Interviewer: The target is a YmaF family protein from Sporomusaceae: MFMKEEDRKGPVMDERDTCRELVHVHIYQTITQVADGHNHSILGVSAPARMTNGTHVHCLKGRTSFVEGHWHAYDVYTGPAVSMGDGTHIHYYNGTTSEVEDHEHDFSGATNVAPDIIRAQVKNNLPREDEE

The starting antibody Fv is: VH: EVQLQQSGPELVQPGASVKISCKTSGYTFTDDDMHWVKQSHGKSLEWIGGIDPDDGDTSYKQSFKDKATLTVDKSSSTAYMELNSLTSEDSAVYYCATNNLKYWGQGTLVTVSA VL: DILLTQSPAILSVSPGERVSFSCRASQSVYDFLHWFQQRINGSPRLLIEYASKSVSGIPSRFSGSGSGTDFTLTINSVESEDIADYYCQQAFSLKQTFGSGTKLEIK

Modelled complex:
Amino acid sequence: MFMKEEDRKGPVMDERDTCRELVHVHIYQTITQVADGHNHSILGVSAPARMTNGTHVHCLKGRTSFVEGHWHAYDVYTGPAVSMGDGTHIHYYNGTTSEVEDHEHDFSGATNVAPDIIRAQVKNNLPREDEE
Amino acid sequence: EVQLQQSGPELVQPGASVKISCKTSGYTFTDDDMHWVKQSHGKSLEWIGGIDPDDGDTSYKQSFKDKATLTVDKSSSTAYMELNSLTSEDSAVYYCATNNLKYWGQGTLVTVSA
Amino acid sequence: DILLTQSPAILSVSPGERVSFSCRASQSVYDFLHWFQQRINGSPRLLIEYASKSVSGIPSRFSGSGSGTDFTLTINSVESEDIADYYCQQAFSLKQTFGSGTKLEIK
């Protein structure tokens, strides 16, 4: 999560009047590996981007489908953004659910696409809060 | 040309602290995370942690959470790592690296006297 | 944490030979696997990024292959200047890890 610095103003410039990160999320859907004779579905919406190392990741957190009288929790970060070459991107992920009834499930997959974050395309003259 | 210039070697007593600097030039300091890496004599590289120089957000390998503290000074484009409560196990070369580990400092030797 | 296992620990070859370094990950890192060279008394030097992509300024005799969990760095024709330790590193996870390294020796 970025925090904005208090900006100053001269003639338009210059400060970091840059575009705020676009708040975006991804939809994700996968099926866990089989464990204890069954598997679960995972479907959710990611947390907003966490910027890191010139790219970003997202937290995927939720509950699996209810199967065989239970569900599992999951809470993982995706890998870095993977460009699709058309101004959109996805993220791969690997994870293991919480343990319930003496078992857990591995899962993996890719998110759906979202638009690329464009950091340098917006400028404004106000020292205030940058907004999308 | 991207350069990462680290502070010089340190010889310290057990229990002391040391703060290693990594002064950068040739790129925009806030564009890339700064990483710190430990290498004990004759051993592999060990990632210590990283810091986003824009907002100061840090992540650490679990074994270093109570050992290392990463900070930055944006006005001087300098990253710092402080190591506390030093023991002989902390004697190593410490590197800073940025741009997804493409650019490395020259290393700082820390020797904790017996 | 994602464990990277490199094998063998030491490779001894003659100049001009082809040599390959192995790196295995404990879980898929997709193509977020990078290779580094470290000469004696030197800092690590990036050789290959994203498993197989060349890095500017690195001789073309270095190449990388693999994805997922199994990765290979290859030197097509070893030169005396290639005497070094070689490391793989993953950047899929926020908590990055390095392999144990392979030392290249020239007979």

Designer: Every structure and binding outcome here is a computed prediction, with nothing measured experimentally.

Interviewer: The first mutant is L:Asp31Phe, with H: and L: marking the binder's heavy and light chains, each numbered sequentially. This CDR-L1 aspartate has no stable target contact. True or false: the mutant is predicted to bind less well than the starting baseline.

Designer: False; it is predicted to bind far better and becomes the baseline. The binder repositions, and the ring rests against target Val82, Pro127, Arg128 and Glu129, probably burying surface that a short, charged side chain cannot.

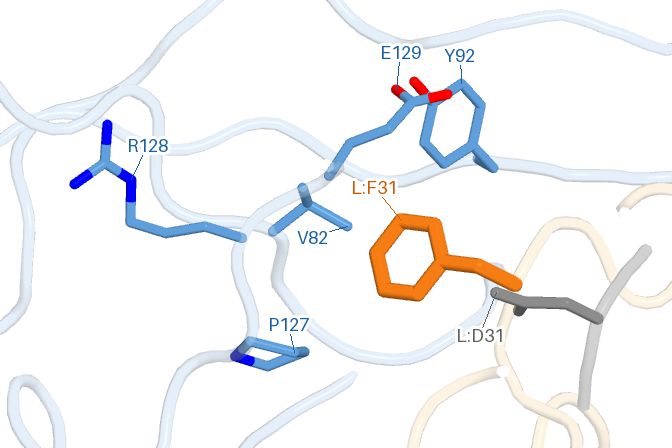
L:Asp31Phe, old side chain gray and new orange, with target Val82, Pro127, Arg128 and Glu129 in blue. The close-ups each come from a single predicted structure, whose polar contacts are dashed; a bond that most other predictions lack is treated as absent in the text.

Interviewer: Next door, L:Tyr30 lies against target Tyr92 and hydrogen-bonds to Asn94 and the Tyr93 backbone. Does L:Tyr30Gly push predicted affinity up or down?

Designer: Far down, so the baseline stands. No reliable binding arrangement emerges. Glycine removes both ring and hydroxyl, and may also loosen the loop.

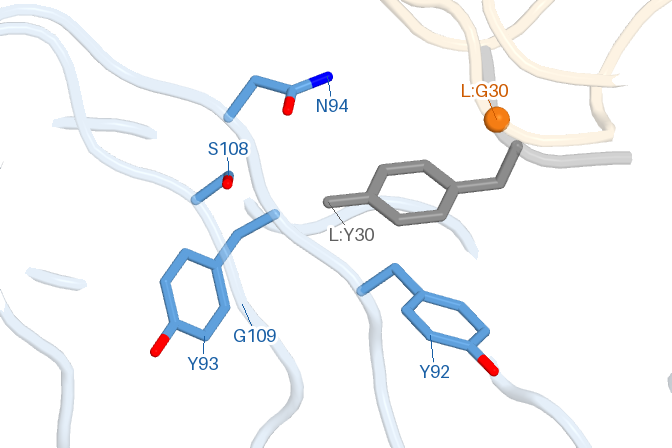
L:Tyr30Gly, overlaid on the baseline pose, with target Tyr92, Tyr93 and Asn94.

Interviewer: In CDR-L3, L:Leu94 nestles against target Thr52 and Tyr77. Which way does predicted affinity move with L:Leu94Asn?

Designer: Steeply downward, and leucine stays. The complex cannot be placed with confidence. Asparagine is similar in size but polar, so this patch probably prefers a hydrophobic partner.

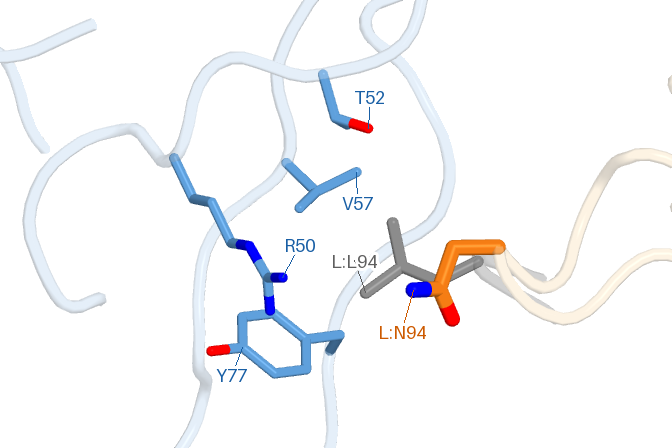
L:Leu94Asn, overlaid on the baseline pose, with target Thr52, Val57 and Tyr77.

Interviewer: H:Asp54Trp replaces a CDR-H2 residue with no consistent target contact. True or false: modelled binding weakens.

Designer: False; it is predicted to bind about as well, and the change is not kept. The pose moves, but tryptophan only grazes target Arg16. A large ring apparently adds little without a surface to settle on.

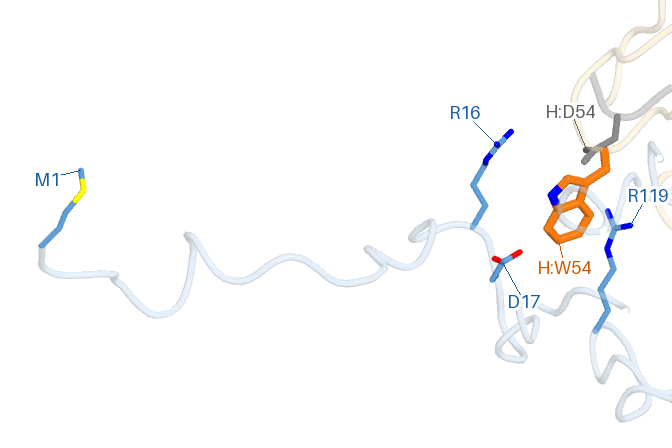
H:Asp54Trp with target Met1, Arg16, Asp17 and Arg119.

Interviewer: H:Asp31 in CDR-H1 brushes target Gly54, while L:Phe92 in CDR-L3 contacts target Gly79, Tyr92 and Tyr93. In your view, does H:Asp31Leu + L:Phe92Tyr raise or lower computed affinity?

Designer: It lowers it greatly, and neither change is kept. There is no dependable pose to inspect. The added hydroxyl might fit poorly in a snug contact, but the leucine could also be responsible.

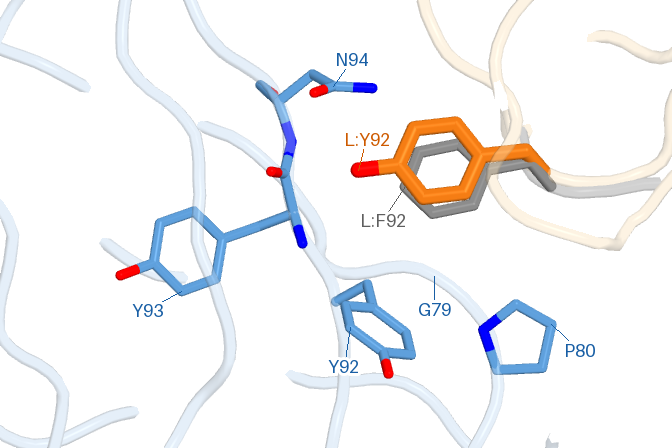
L:Phe92Tyr, overlaid on the baseline pose, with target Gly79, Tyr92 and Tyr93.

Interviewer: L:Tyr30Ile + L:Tyr50Leu replaces the tyrosine bonded to target Tyr93 and Asn94, plus a CDR-L2 tyrosine resting on target Pro127. Where does predicted affinity go?

Designer: Far downward, so both tyrosines stay. In an altered pose, isoleucine still touches target Tyr92 but makes neither hydrogen bond, and L:Leu50 has no lasting contact. Either loss could matter.

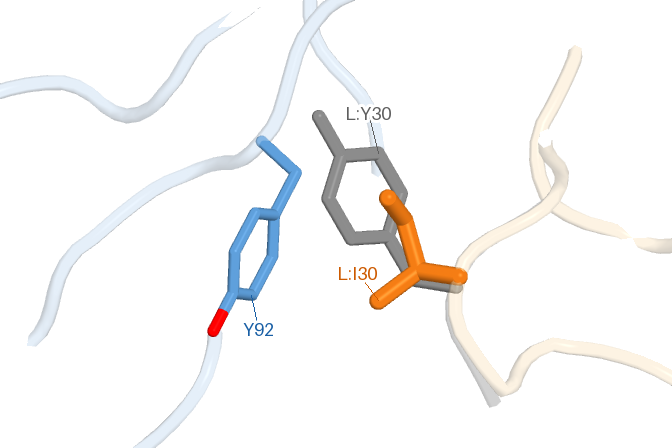
L:Tyr30Ile with target Tyr92, the baseline binder overlaid on the new pose.

Interviewer: H:Asp31Glu lengthens the acid that skims target Gly54. True or false: the mutant is expected to bind less well than the baseline.

Designer: False; predicted binding is about level, and the baseline holds. The binder shifts, and the glutamate's backbone hydrogen-bonds to target Lys123, with no evident net benefit.

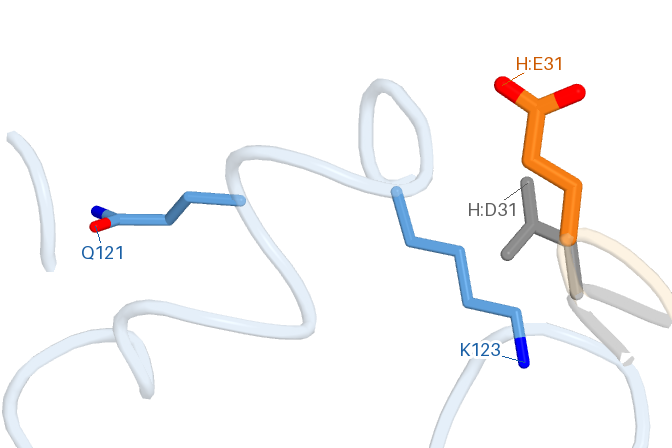
H:Asp31Glu with target Gln121 and Lys123.

Interviewer: Back to the leucine against target Thr52 and Tyr77. Would you say L:Leu94Phe pushes modelled affinity up or down?

Designer: Down, so leucine remains. Phenylalanine keeps target Thr52 but loses Tyr77. It costs less than asparagine, suggesting that hydrophobic character helps here but shape matters too.

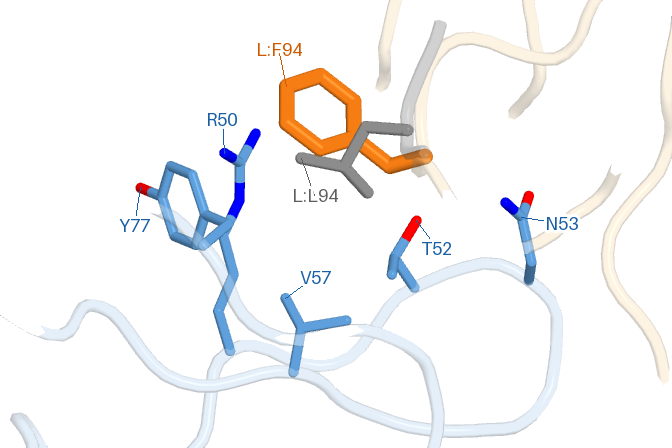
L:Leu94Phe with target Thr52, Val57 and Tyr77.

Interviewer: In CDR-L1, the L:Ser28 backbone hydrogen-bonds to target Asn94, and L:Phe32 covers target Pro80 and Val82. Which direction does predicted affinity take with L:Ser28Glu + L:Phe32Ser?

Designer: Sharply downward, and the pair is dropped. No trustworthy pose results. I suspect the lost hydrophobic ring, since glutamate could still offer a backbone bond, but the two effects are not separated.

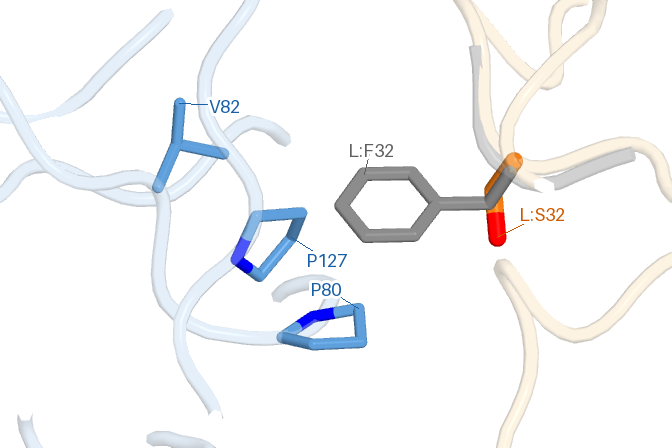
L:Phe32Ser, overlaid on the baseline pose, with target Pro80, Val82 and Pro127.

Interviewer: L:Phe31Pro replaces the ring touching target Val82, Pro127, Arg128 and Glu129. True or false: predicted binding falls below the baseline's.

Designer: True, and phenylalanine stays. The pose changes, leaving proline without a steady partner. L:Gln27 gains a hydrogen bond to target Asn94, which apparently cannot make up for the lost packing.

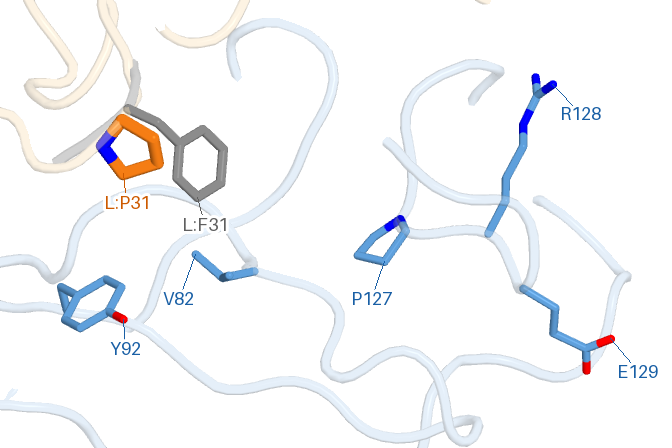
L:Phe31Pro with target Val82, Pro127, Arg128 and Glu129.

Interviewer: H:Asp31Ser + H:Ser59Arg changes the residue brushing target Gly54 and a CDR-H2 serine with no regular contact. What is your reading of the computed affinity, up or down?

Designer: Up, and both changes enter the baseline. The pose adjusts, with H:Ser31 still only brushing target Gly54. H:Arg59 hydrogen-bonds to target Thr52, though it also approaches the like charge of target Arg50. Its longer reach may outweigh that repulsion, but this mutant alone cannot assign credit.

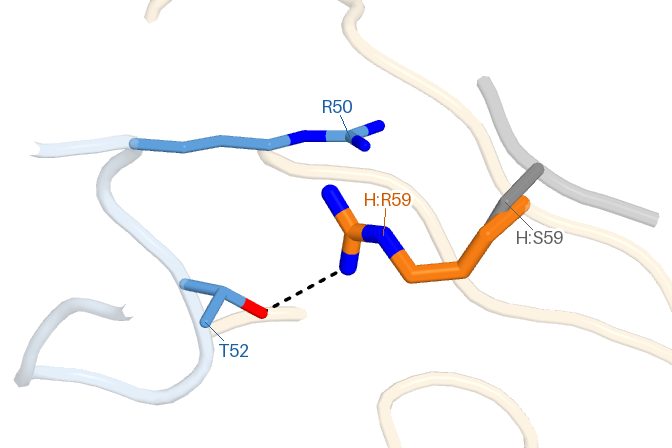
H:Ser59Arg with target Arg50 and Thr52.

Interviewer: L:Tyr30Leu + L:Lys53Tyr replaces the tyrosine engaging target Tyr92, Tyr93 and Asn94, and a CDR-L2 lysine that just reaches target Asp130. Which way does expected affinity move?

Designer: A long way down, so neither is kept. The binder finds no convincing placement. That fits the other losses of L:Tyr30, although the second change may contribute.

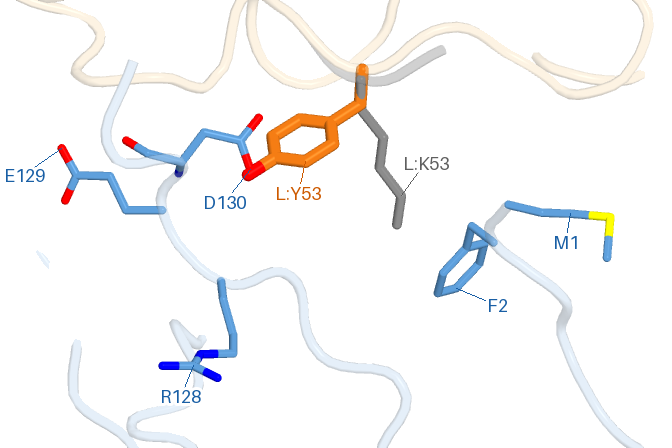
L:Lys53Tyr, overlaid on the baseline pose, with target Arg128, Glu129 and Asp130.

Interviewer: H:Asp52 in CDR-H2 makes glancing contact with target Met51. True or false: H:Asp52Asn weakens predicted binding.

Designer: False; predicted binding improves, making this the baseline. Asparagine hydrogen-bonds to the backbone of target Met51. Its amide can donate a hydrogen bond where charged aspartate cannot, a likely advantage at almost unchanged size.

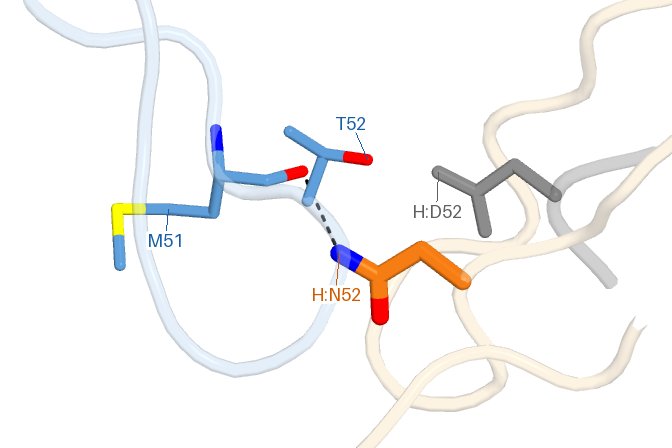
H:Asp52Asn with target Met51 and Thr52.

Interviewer: H:Gly26 in CDR-H1 has no persistent target contact. Do you see H:Gly26Leu sending modelled affinity up or down?

Designer: Neither, it seems, and glycine stays. Leucine finds no partner either, probably because it sits too far from the target.

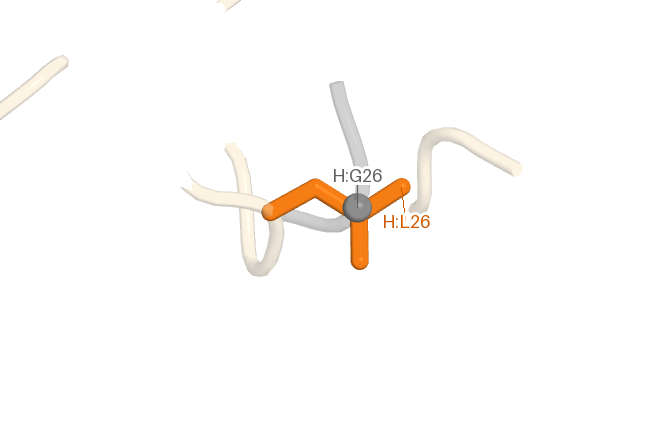
H:Gly26Leu, with no target residue near enough to draw.

Interviewer: L:Tyr30Phe + L:Phe31Tyr takes a hydroxyl from the residue bonded to target Tyr93 and Asn94, and adds one to its neighbour, which now touches only target Val82. Where does predicted affinity head?

Designer: Downward, so the baseline holds. L:Phe30 lies against target Tyr92, Tyr93 and Asn94 without either hydrogen bond, while L:Tyr31 keeps target Val82. The baseline's bond from L:Gln27 to target Asn94 also disappears. The missing bonds are the likeliest cause, though neither change is isolated.

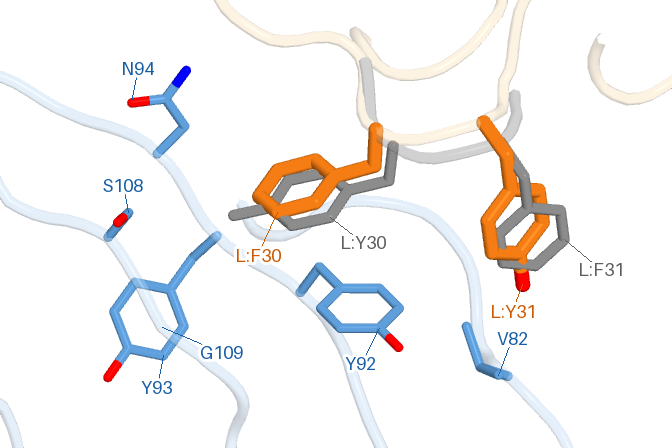
L:Tyr30Phe + L:Phe31Tyr with target Val82, Tyr92, Tyr93 and Asn94.

Interviewer: H:Ser31Asp restores the original residue where serine skims target Gly54. True or false: computed binding suffers.

Designer: False; it is predicted to be about equal, and serine stays. Aspartate makes the same faint contact. This suggests H:Ser59Arg supplies the gain in the earlier pair.

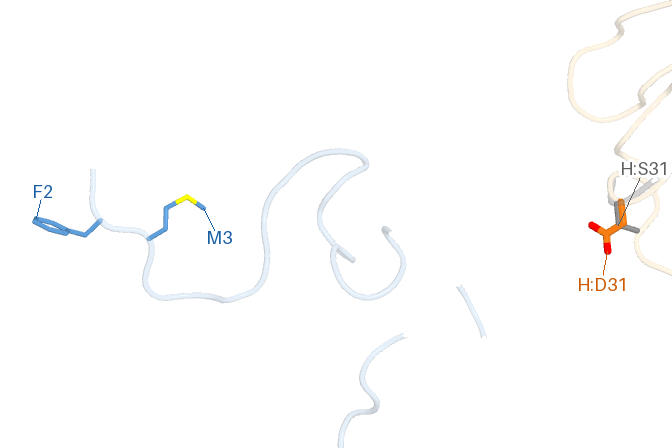
H:Ser31Asp with target Phe2 and Met3.

Interviewer: Which design comes out best overall?

Designer: The one carrying L:Asp31Phe + H:Asp31Ser + H:Ser59Arg + H:Asp52Asn. It has a confidently modelled interface and is predicted to bind far better than the start: VH: EVQLQQSGPELVQPGASVKISCKTSGYTFTSDDMHWVKQSHGKSLEWIGGINPDDGDTRYKQSFKDKATLTVDKSSSTAYMELNSLTSEDSAVYYCATNNLKYWGQGTLVTVSA VL: DILLTQSPAILSVSPGERVSFSCRASQSVYFFLHWFQQRINGSPRLLIEYASKSVSGIPSRFSGSGSGTDFTLTINSVESEDIADYYCQQAFSLKQTFGSGTKLEIK

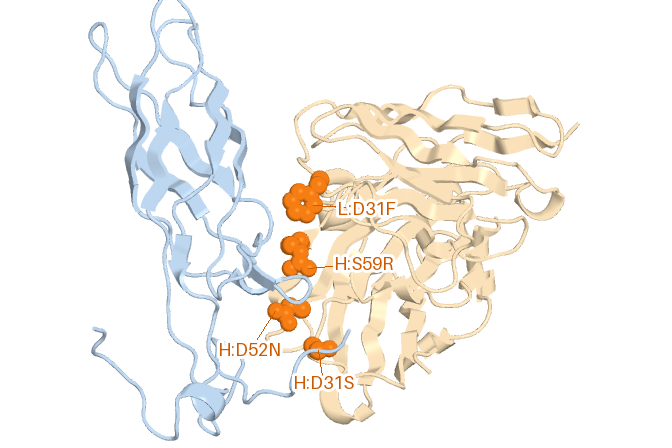
The whole final complex, target pale blue and binder pale orange, with side chains that differ from the start as orange spheres.

Interviewer: What does this target want from a binder?

Designer: The predictions favor an aromatic cluster on the light chain. L:Tyr30 supplies both packing and hydrogen bonds along the target strand from Tyr92 to Asn94. L:Phe31 meets target Val82, L:Phe32 covers target Pro80 and Val82, and L:Phe92 meets target Gly79, Tyr92 and Tyr93, though the last two rings are only changed in pairs. L:Leu94 suits the patch around target Thr52, Val57 and Tyr77 better than a polar amide or a larger ring.

On the heavy chain, they favor polar partners for target Arg50 through Asn53. A neutral amide at H:Asn52 reaches the target backbone. H:Arg59 appears useful, but its bond to target Thr52 is absent from the final model, so contacts do not fully explain it. H:Asp33 and H:His35 hydrogen-bond to this stretch, and H:Asp57 forms a salt bridge with target Arg50, although no mutant probes those three.

The predictions argue against stripping the CDR-L1 rings or giving up the hydrogen bonds of L:Tyr30, and show little return from added bulk at peripheral sites such as H:Gly26 and H:Asp54.